The binder covers a patch of mostly loops, bordered by helix and strand residues, on the bacterial phosphoribosylformylglycinamidine synthase subunit PurS. This surface mixes nonpolar side chains with polar groups and exposed backbone.

Target sequence: MFNAKICVRFKNGVLDPQGAAIKGALNHLGFEAEDVRVGKLIEVKLKAGNLEEAKAKVRMMCEKLLANPVLEDFSFEVVEESI

Starting minibinder, 94 residues: SLKEAEKEIRKILEKMSKKELKKLLRKLIKEMEELQEKYKNDPVAKAIVDFAASDNQGAPEYANMPDEKVTHEELMQLNLSMYIQGIRIADALQ

Predicted complex (target, then binder):
């Protein structure tokens, strides 16, 4: 059993409306934020024969569903669960 | 390929005016809503459609902004994103 931690974030220079709204809210509250980017942390448990198979499956998940290729980049870490 | 489709769609969008891009964006938003309704009783398909749709938050606001408050690049990026997501949804649901 493997655990994957997947980070999905907007590419540099891509519009991030939620980030822009949060920046405005933080500035209103008196915090001087210059740039706010909102991303997704997705955690997946999966079965695989080995670590490399698990990583390949996670990459396919990102490419087929979890990351929008126009707007987003992804990175991930995969670890084997001790049980 | 999806990368080739992205390049071709981008070329088409680059030639469109802001007014045309806003009209197209409203159409694409409606099409995404129709997909969400079409699959509302299929939990797996609904999850795929809803997840893909979540990346385009803000599109309704931009589609209804005055031309002076939105850039051509912003409208083009949103249109491209929604179109590519439609292709990806179709592929995932085969």
């Amino acid at each position: 059993m493997f655990n994957a931690k997947i980070c999905v974030r907007f590419k540099n220079g891509v519009l991030d409306p939620q980030g822009a709204a949060i920046k405005g809210a933080l500035n209103h509250l008196g915090f001087e934020a210059e740039d706010v980017r909102v991303g997704k942390l997705i955690e997946v448990k999966l079965k695989a024969g080995n670590l490399e198979e698990a990583k390949a499956k996670v990459r396919m998940m990102c490419e087929k569903l979890l990351a929008n290729p126009v707007l987003e980049d992804f990175s991930f870490e995969v670890v084997e669960e001790s049980i | 390929s999806l990368k080739e489709a992205e390049k071709e769609i981008r070329k088409i969008l680059e030639k469109m005016s802001k007014k045309e891009l806003k009209k197209l964006l409203r159409k694409l938003i409606k099409e995404m809503e129709e997909l969400q309704e079409k699959y509302k009783n299929d939990p797996v398909a609904k999850a795929i459609v809803d997840f893909a749709a979540s990346d385009n938050q803000g599109a309704p606001e931009y589609a209804n902004m005055p031309d002076e408050k939105v850039t051509h690049e912003e409208l083009m990026q949103l249109n491209l994103s929604m179109y590519i997501q439609g292709i990806r949804i179709a592929d995932a649901l085969q």

The patch includes the target loops G13 to L15 and L65 to L71, along with strand residues such as F10, K40 and E72. Every swap is made in the binder, on the parent sequence, meaning the best design so far. All structures, gains, losses and ties here are computed rather than measured.

## Candidate 1

Problem: Does L80F bring any binding benefit?

Solution: Neither benefit nor harm is predicted. The binder has no reliable placement on the target with either residue at this helix 4 position, so contacts cannot explain the tie.

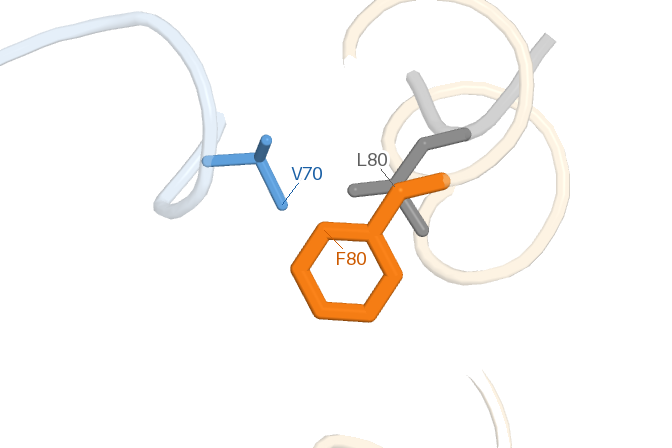
L80F beside target V70, with the old side chain gray, the new one orange and target residues blue. Each close-up shows one of several predicted models, with close polar atoms joined by dashes; the description keeps to bonds found in a majority of the models.

## Candidate 2

Problem: What does S81N do to binding?

Solution: Predicted binding is essentially unchanged. A longer polar side chain on helix 4 leaves the docking uncertain.

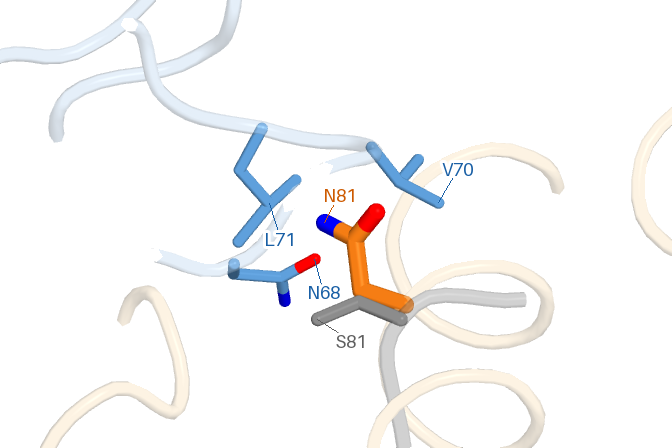
S81N with target N68, V70 and L71.

## Candidate 3

Problem: Is the Q77F variant tighter or looser than the parent sequence?

Solution: Neither; modelled affinity is similar. Trading an amide for an aromatic ring on helix 4 yields no settled binding mode.

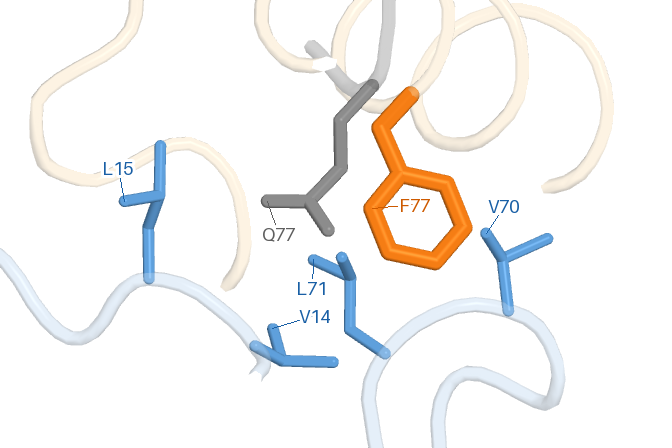
Q77F with target V14, L15, V70 and L71.

## Candidate 4

Problem: Would you expect E33K to weaken binding?

Solution: No, comparable binding is expected. The swap reverses a charge on helix 2, where the lysine finds no lasting partner on the target.

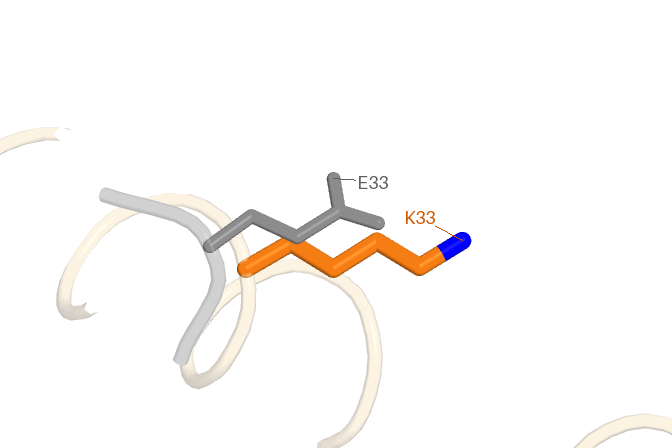
E33K, with no target residue near enough to draw.

## Candidate 5

Problem: Suppose I84A is introduced. What happens to binding?

Solution: Predicted binding stays put. The alanine, on helix 4, only grazes target N68, P69 and V70, and the parent sequence is too uncertainly docked for a comparison of contacts.

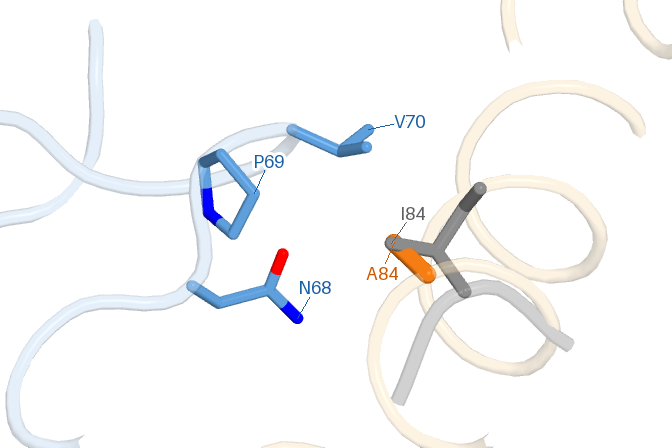
I84A with target N68, P69 and V70.

## Candidate 6

Problem: Is Q77S likely to harm binding?

Solution: No, it is predicted to be neutral. Serine does no more than phenylalanine to settle the binder's placement.

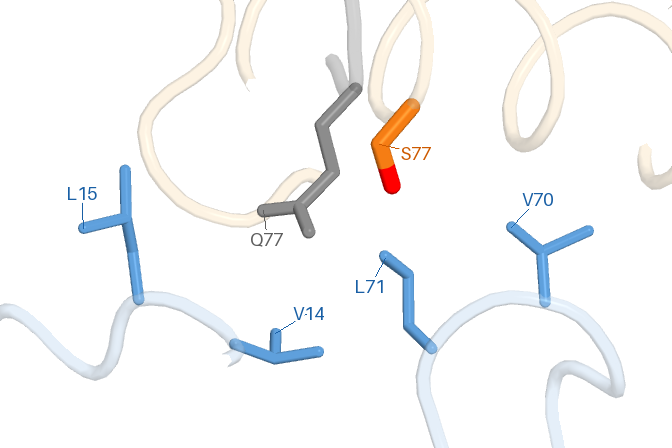
Q77S with target V14, L15, V70 and L71.

## Candidate 7

Problem: Is anything gained from L80M?

Solution: No gain or loss is predicted. Methionine rests against target V70 without evident advantage, and the starting design remains the parent sequence.

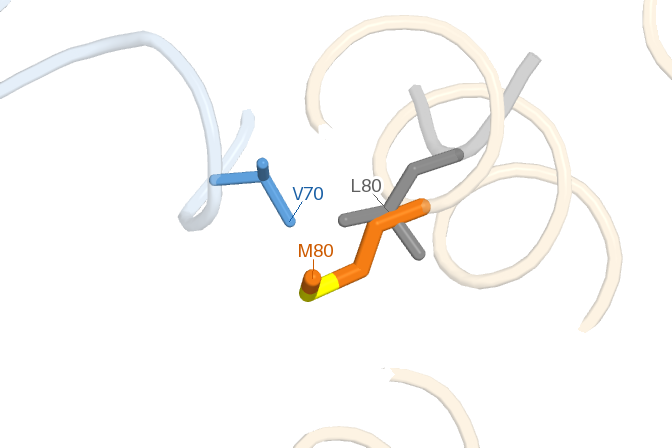
L80M beside target V70.

## Candidate 8

Problem: What consequence does D55S have for binding?

Solution: Predicted binding becomes far stronger. The previously uncertain docking is now defined, with S55 on helix 3 touching and hydrogen bonding to target N68. A small, neutral hydroxyl plausibly fits where aspartate's charge would be costly to bury or repelled by target E72. D55S is carried forward.

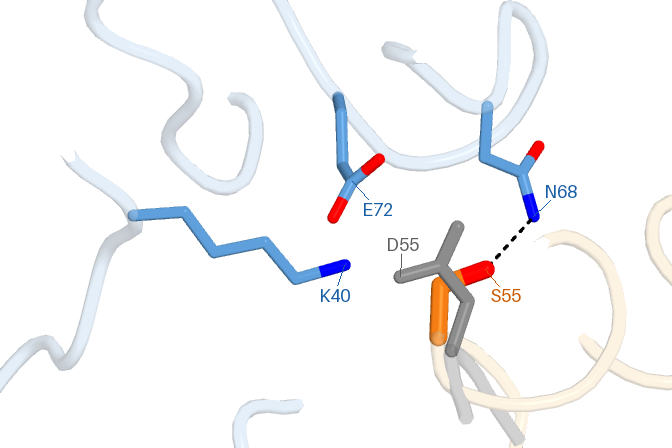
D55S with target K40, N68 and E72.

## Candidate 9

Problem: Does R88M make a tighter or a looser binder?

Solution: Neither; computed affinity roughly matches the parent sequence. Arginine on helix 4 hydrogen bonds to the backbone of target E63, K64 and A67 and lies against target P69. Methionine keeps only the P69 contact. Shifts elsewhere may compensate: binder F51 reaches target K40, while binder S55 switches from target N68 to E72.

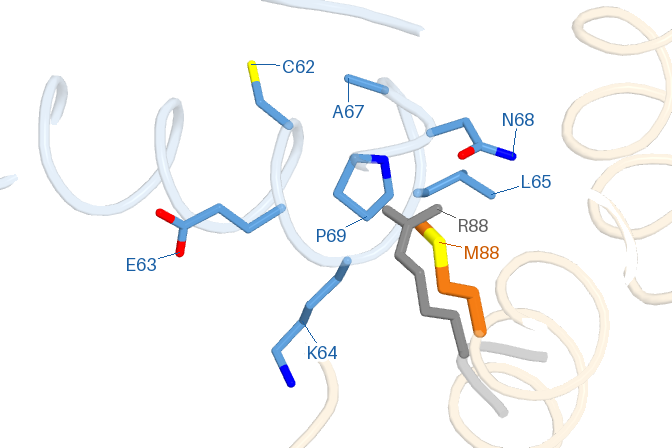
R88M with target E63, K64, A67 and P69.

## Candidate 10

Problem: Would you anticipate weaker binding with F51Y?

Solution: No, better binding is predicted. Tyrosine, on helix 3, preserves phenylalanine's packing against target L65 and L66, adds packing against target K40, and hydrogen bonds to K40 and the L66 backbone. Its hydroxyl seems to suit the polar rim of this nonpolar spot. F51Y joins the parent sequence.

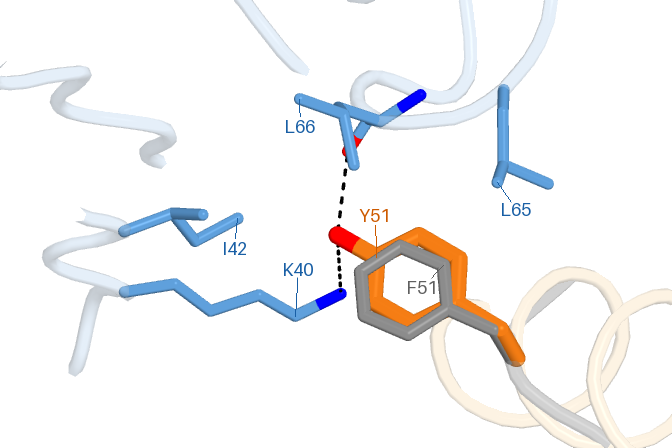
F51Y with target K40, I42, L65 and L66.

## Candidate 11

Problem: If Y51M comes next, what happens to binding?

Solution: Predicted binding falls sharply. Methionine still meets target L65 and L66 but loses the hydrogen bonds and the packing against target K40. Nonpolar contact with the leucines apparently cannot replace what the ring and hydroxyl supply.

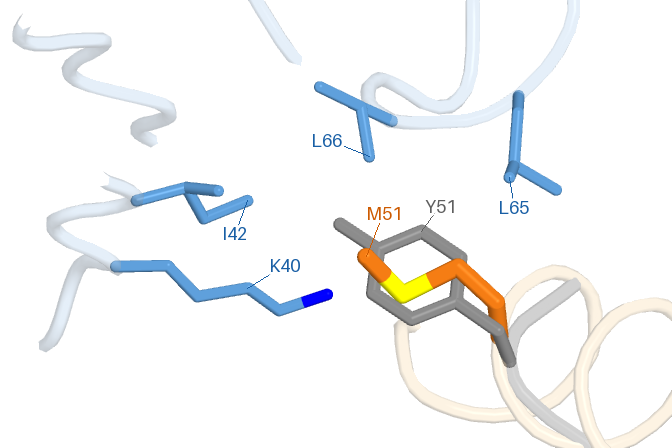
Y51M with target K40, I42, L65 and L66.

## Candidate 12

Problem: Is I84Y likely to be harmful?

Solution: Yes, a large loss is predicted. Isoleucine sits against target P69 and V70. Tyrosine also reaches target N68, while binder S55 loses its packing there, suggesting that the bulky ring crowds the interface.

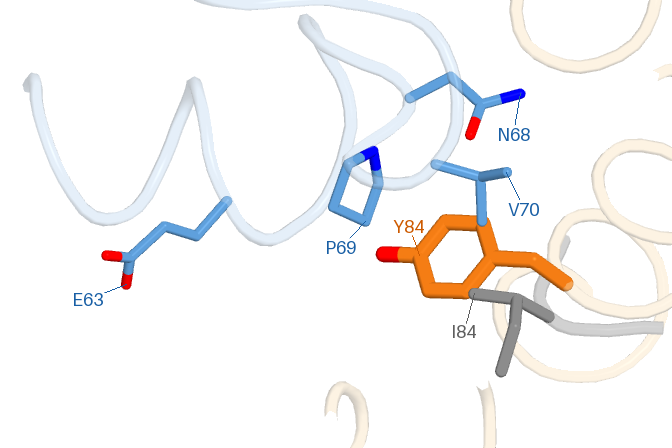
I84Y with target E63, N68, P69 and V70.

## Candidate 13

Problem: Does R88S offer any benefit?

Solution: None; it is a predicted liability. Serine gives up arginine's backbone hydrogen bonds and, unlike methionine, the contact with target P69. Elsewhere, binder S55 leaves target N68 for K40, and binder Y51 loses its hydrogen bond to that lysine. New packing against target I42 and V70 evidently falls short of compensating.

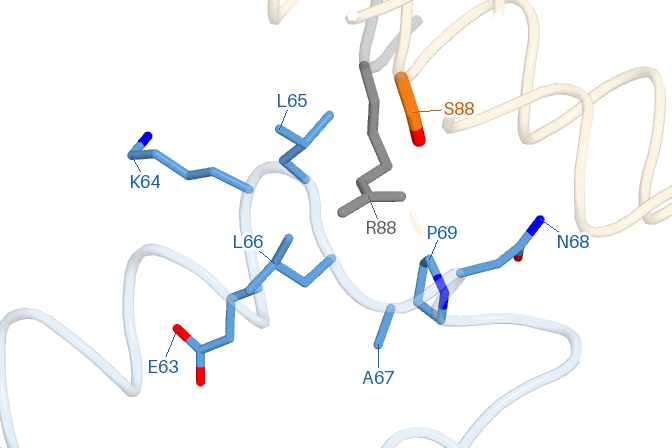
R88S with target E63, K64, A67 and P69.

## Candidate 14

Problem: How does L80V affect binding?

Solution: Modelled binding is about the same. Leucine and valine both lean on target V70, so a shorter nonpolar side chain appears sufficient. The parent sequence keeps leucine.

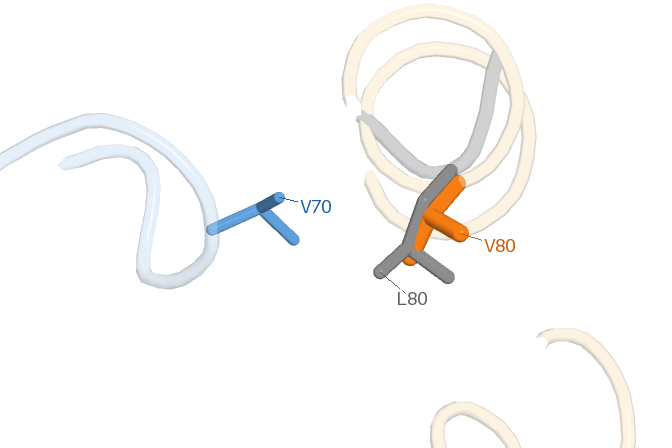
L80V beside target V70.

## Candidate 15

Problem: Relative to the parent sequence, is the L78Q variant tighter or looser?

Solution: Tighter, by prediction. Leucine on helix 4 has no consistent target contact, and glutamine only brushes target V14 and L71. The benefit may be indirect, since on helix 3 binder Q57 now meets target F10 and P17, and binder E61 meets target L15. L78Q is carried forward.

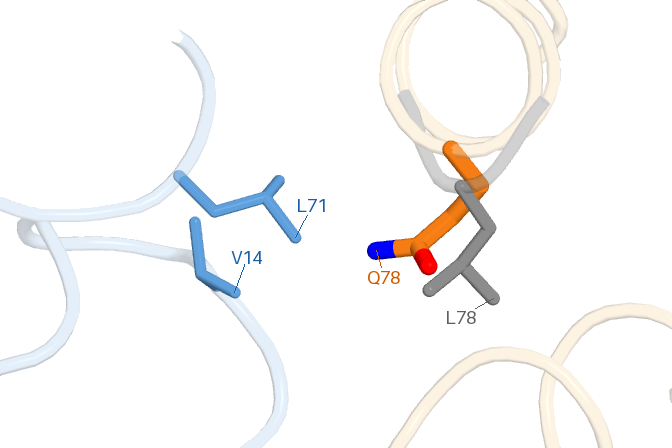
L78Q with target V14 and L71.

## Candidate 16

Problem: Would you expect the E61V variant to bind less well?

Solution: No, similar binding is expected. Valine keeps the contact with target L15 and adds target P17, but binder Y62 loses its hydrogen bond to the L15 backbone. These changes may cancel.

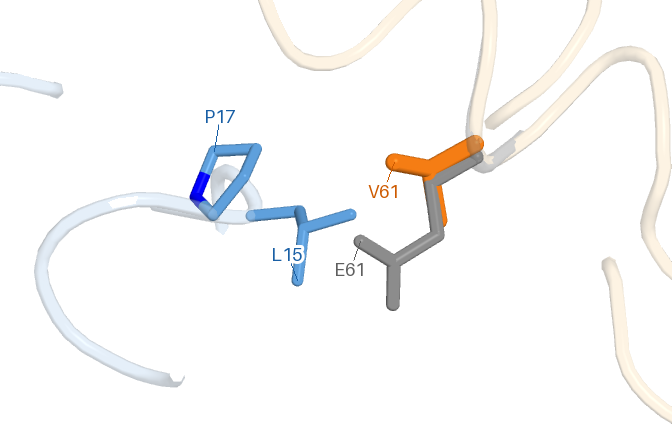
E61V with target L15 and P17.

## Candidate 17

Problem: Suppose S54W is introduced. How does binding respond?

Solution: Predicted binding decreases. Serine on helix 3 hydrogen bonds to target K40, whereas tryptophan presses against target F10 and K40. Binder S55 also switches from target N68 to E72, but that occurs harmlessly with R88M, so the lost K40 bond or added bulk is the likelier cause.

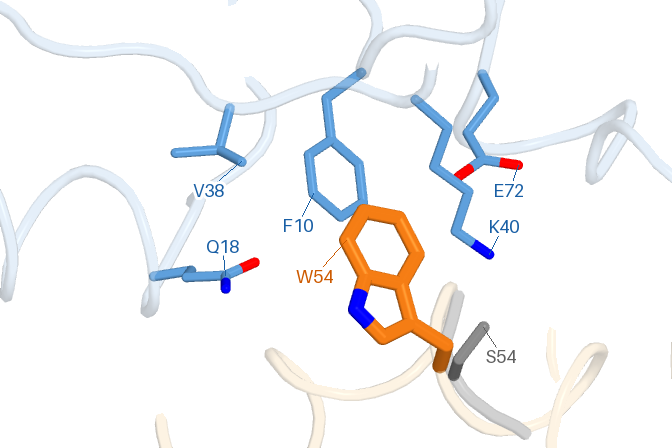
S54W with target F10, Q18, V38, K40 and E72.

## Candidate 18

Problem: Is R88I likely to hurt binding?

Solution: No, the prediction is neutral. Isoleucine loses arginine's backbone hydrogen bonds and only skims target K64, L65, A67 and P69, while binder S55 again trades target N68 for E72. Taken with methionine and serine, this suggests that some nonpolar bulk near target P69 matters more than those bonds.

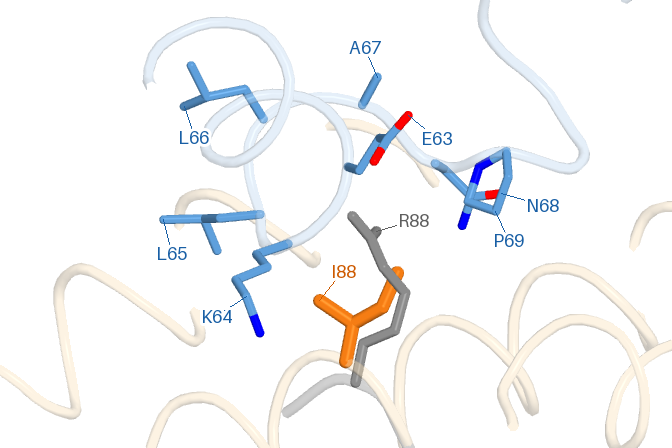
R88I with target K64, L65, A67 and P69.

## Candidate 19

Problem: Is there any binding benefit from N56Y?

Solution: None; it is predicted to be a severe liability. Asparagine on helix 3 lightly contacts target N68 and L71. Tyrosine grazes only L71, which binder Q78 now packs against. These small changes do not explain so large a loss.

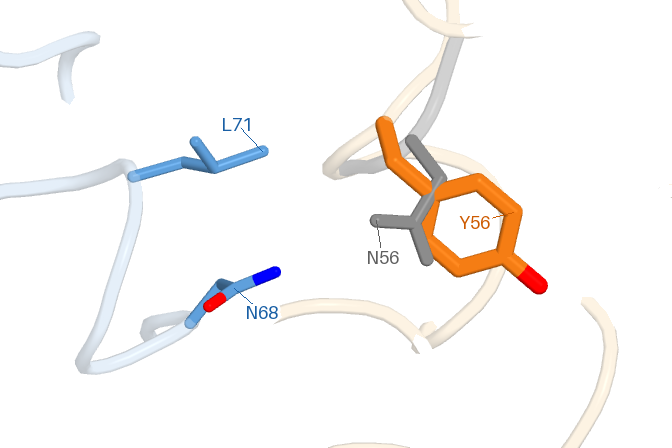
N56Y with target N68 and L71.

## What this target wants

The best design carries F51Y/D55S/L78Q. It has a confidently modelled interface and is predicted to bind far better than the start.

Final sequence: SLKEAEKEIRKILEKMSKKELKKLLRKLIKEMEELQEKYKNDPVAKAIVDYAASSNQGAPEYANMPDEKVTHEELMQQNLSMYIQGIRIADALQ

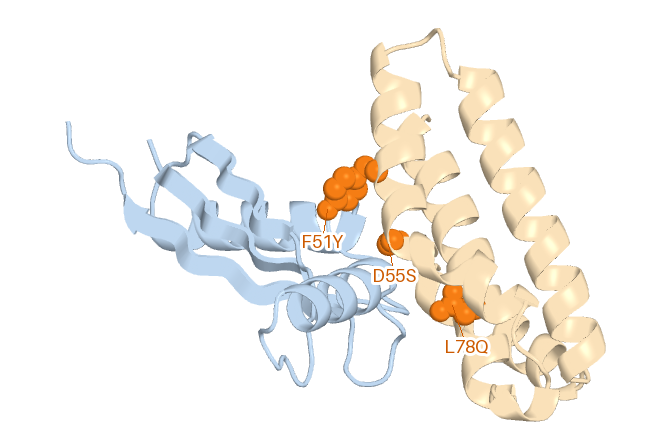
The final complex, with the target pale blue, the binder pale orange and the side chains of F51Y/D55S/L78Q as orange spheres.

Binder helices 3 and 4 carry the interface. On helix 3, the predictions favor tyrosine at 51, lying against target K40, L65 and L66 and hydrogen bonding to the L66 backbone. They favor small hydroxyl side chains at 54 and 55, paired with target K40 and N68 respectively. Binder Q57, E61 and Y62 extend the interface across target F10, L15 and P17.

On helix 4, the predictions favor glutamine over leucine at 78, and moderately sized aliphatic residues at 80 and 84 over the target's P69 and V70 patch. Binder S81 and Q85 help surround target N68. Position 88 accepts arginine, methionine or isoleucine, all of which reach target P69.

The swaps to avoid, by these predictions, put aspartate at 55, methionine at 51, serine at 88, or a large aromatic ring at 54, 56 or 84.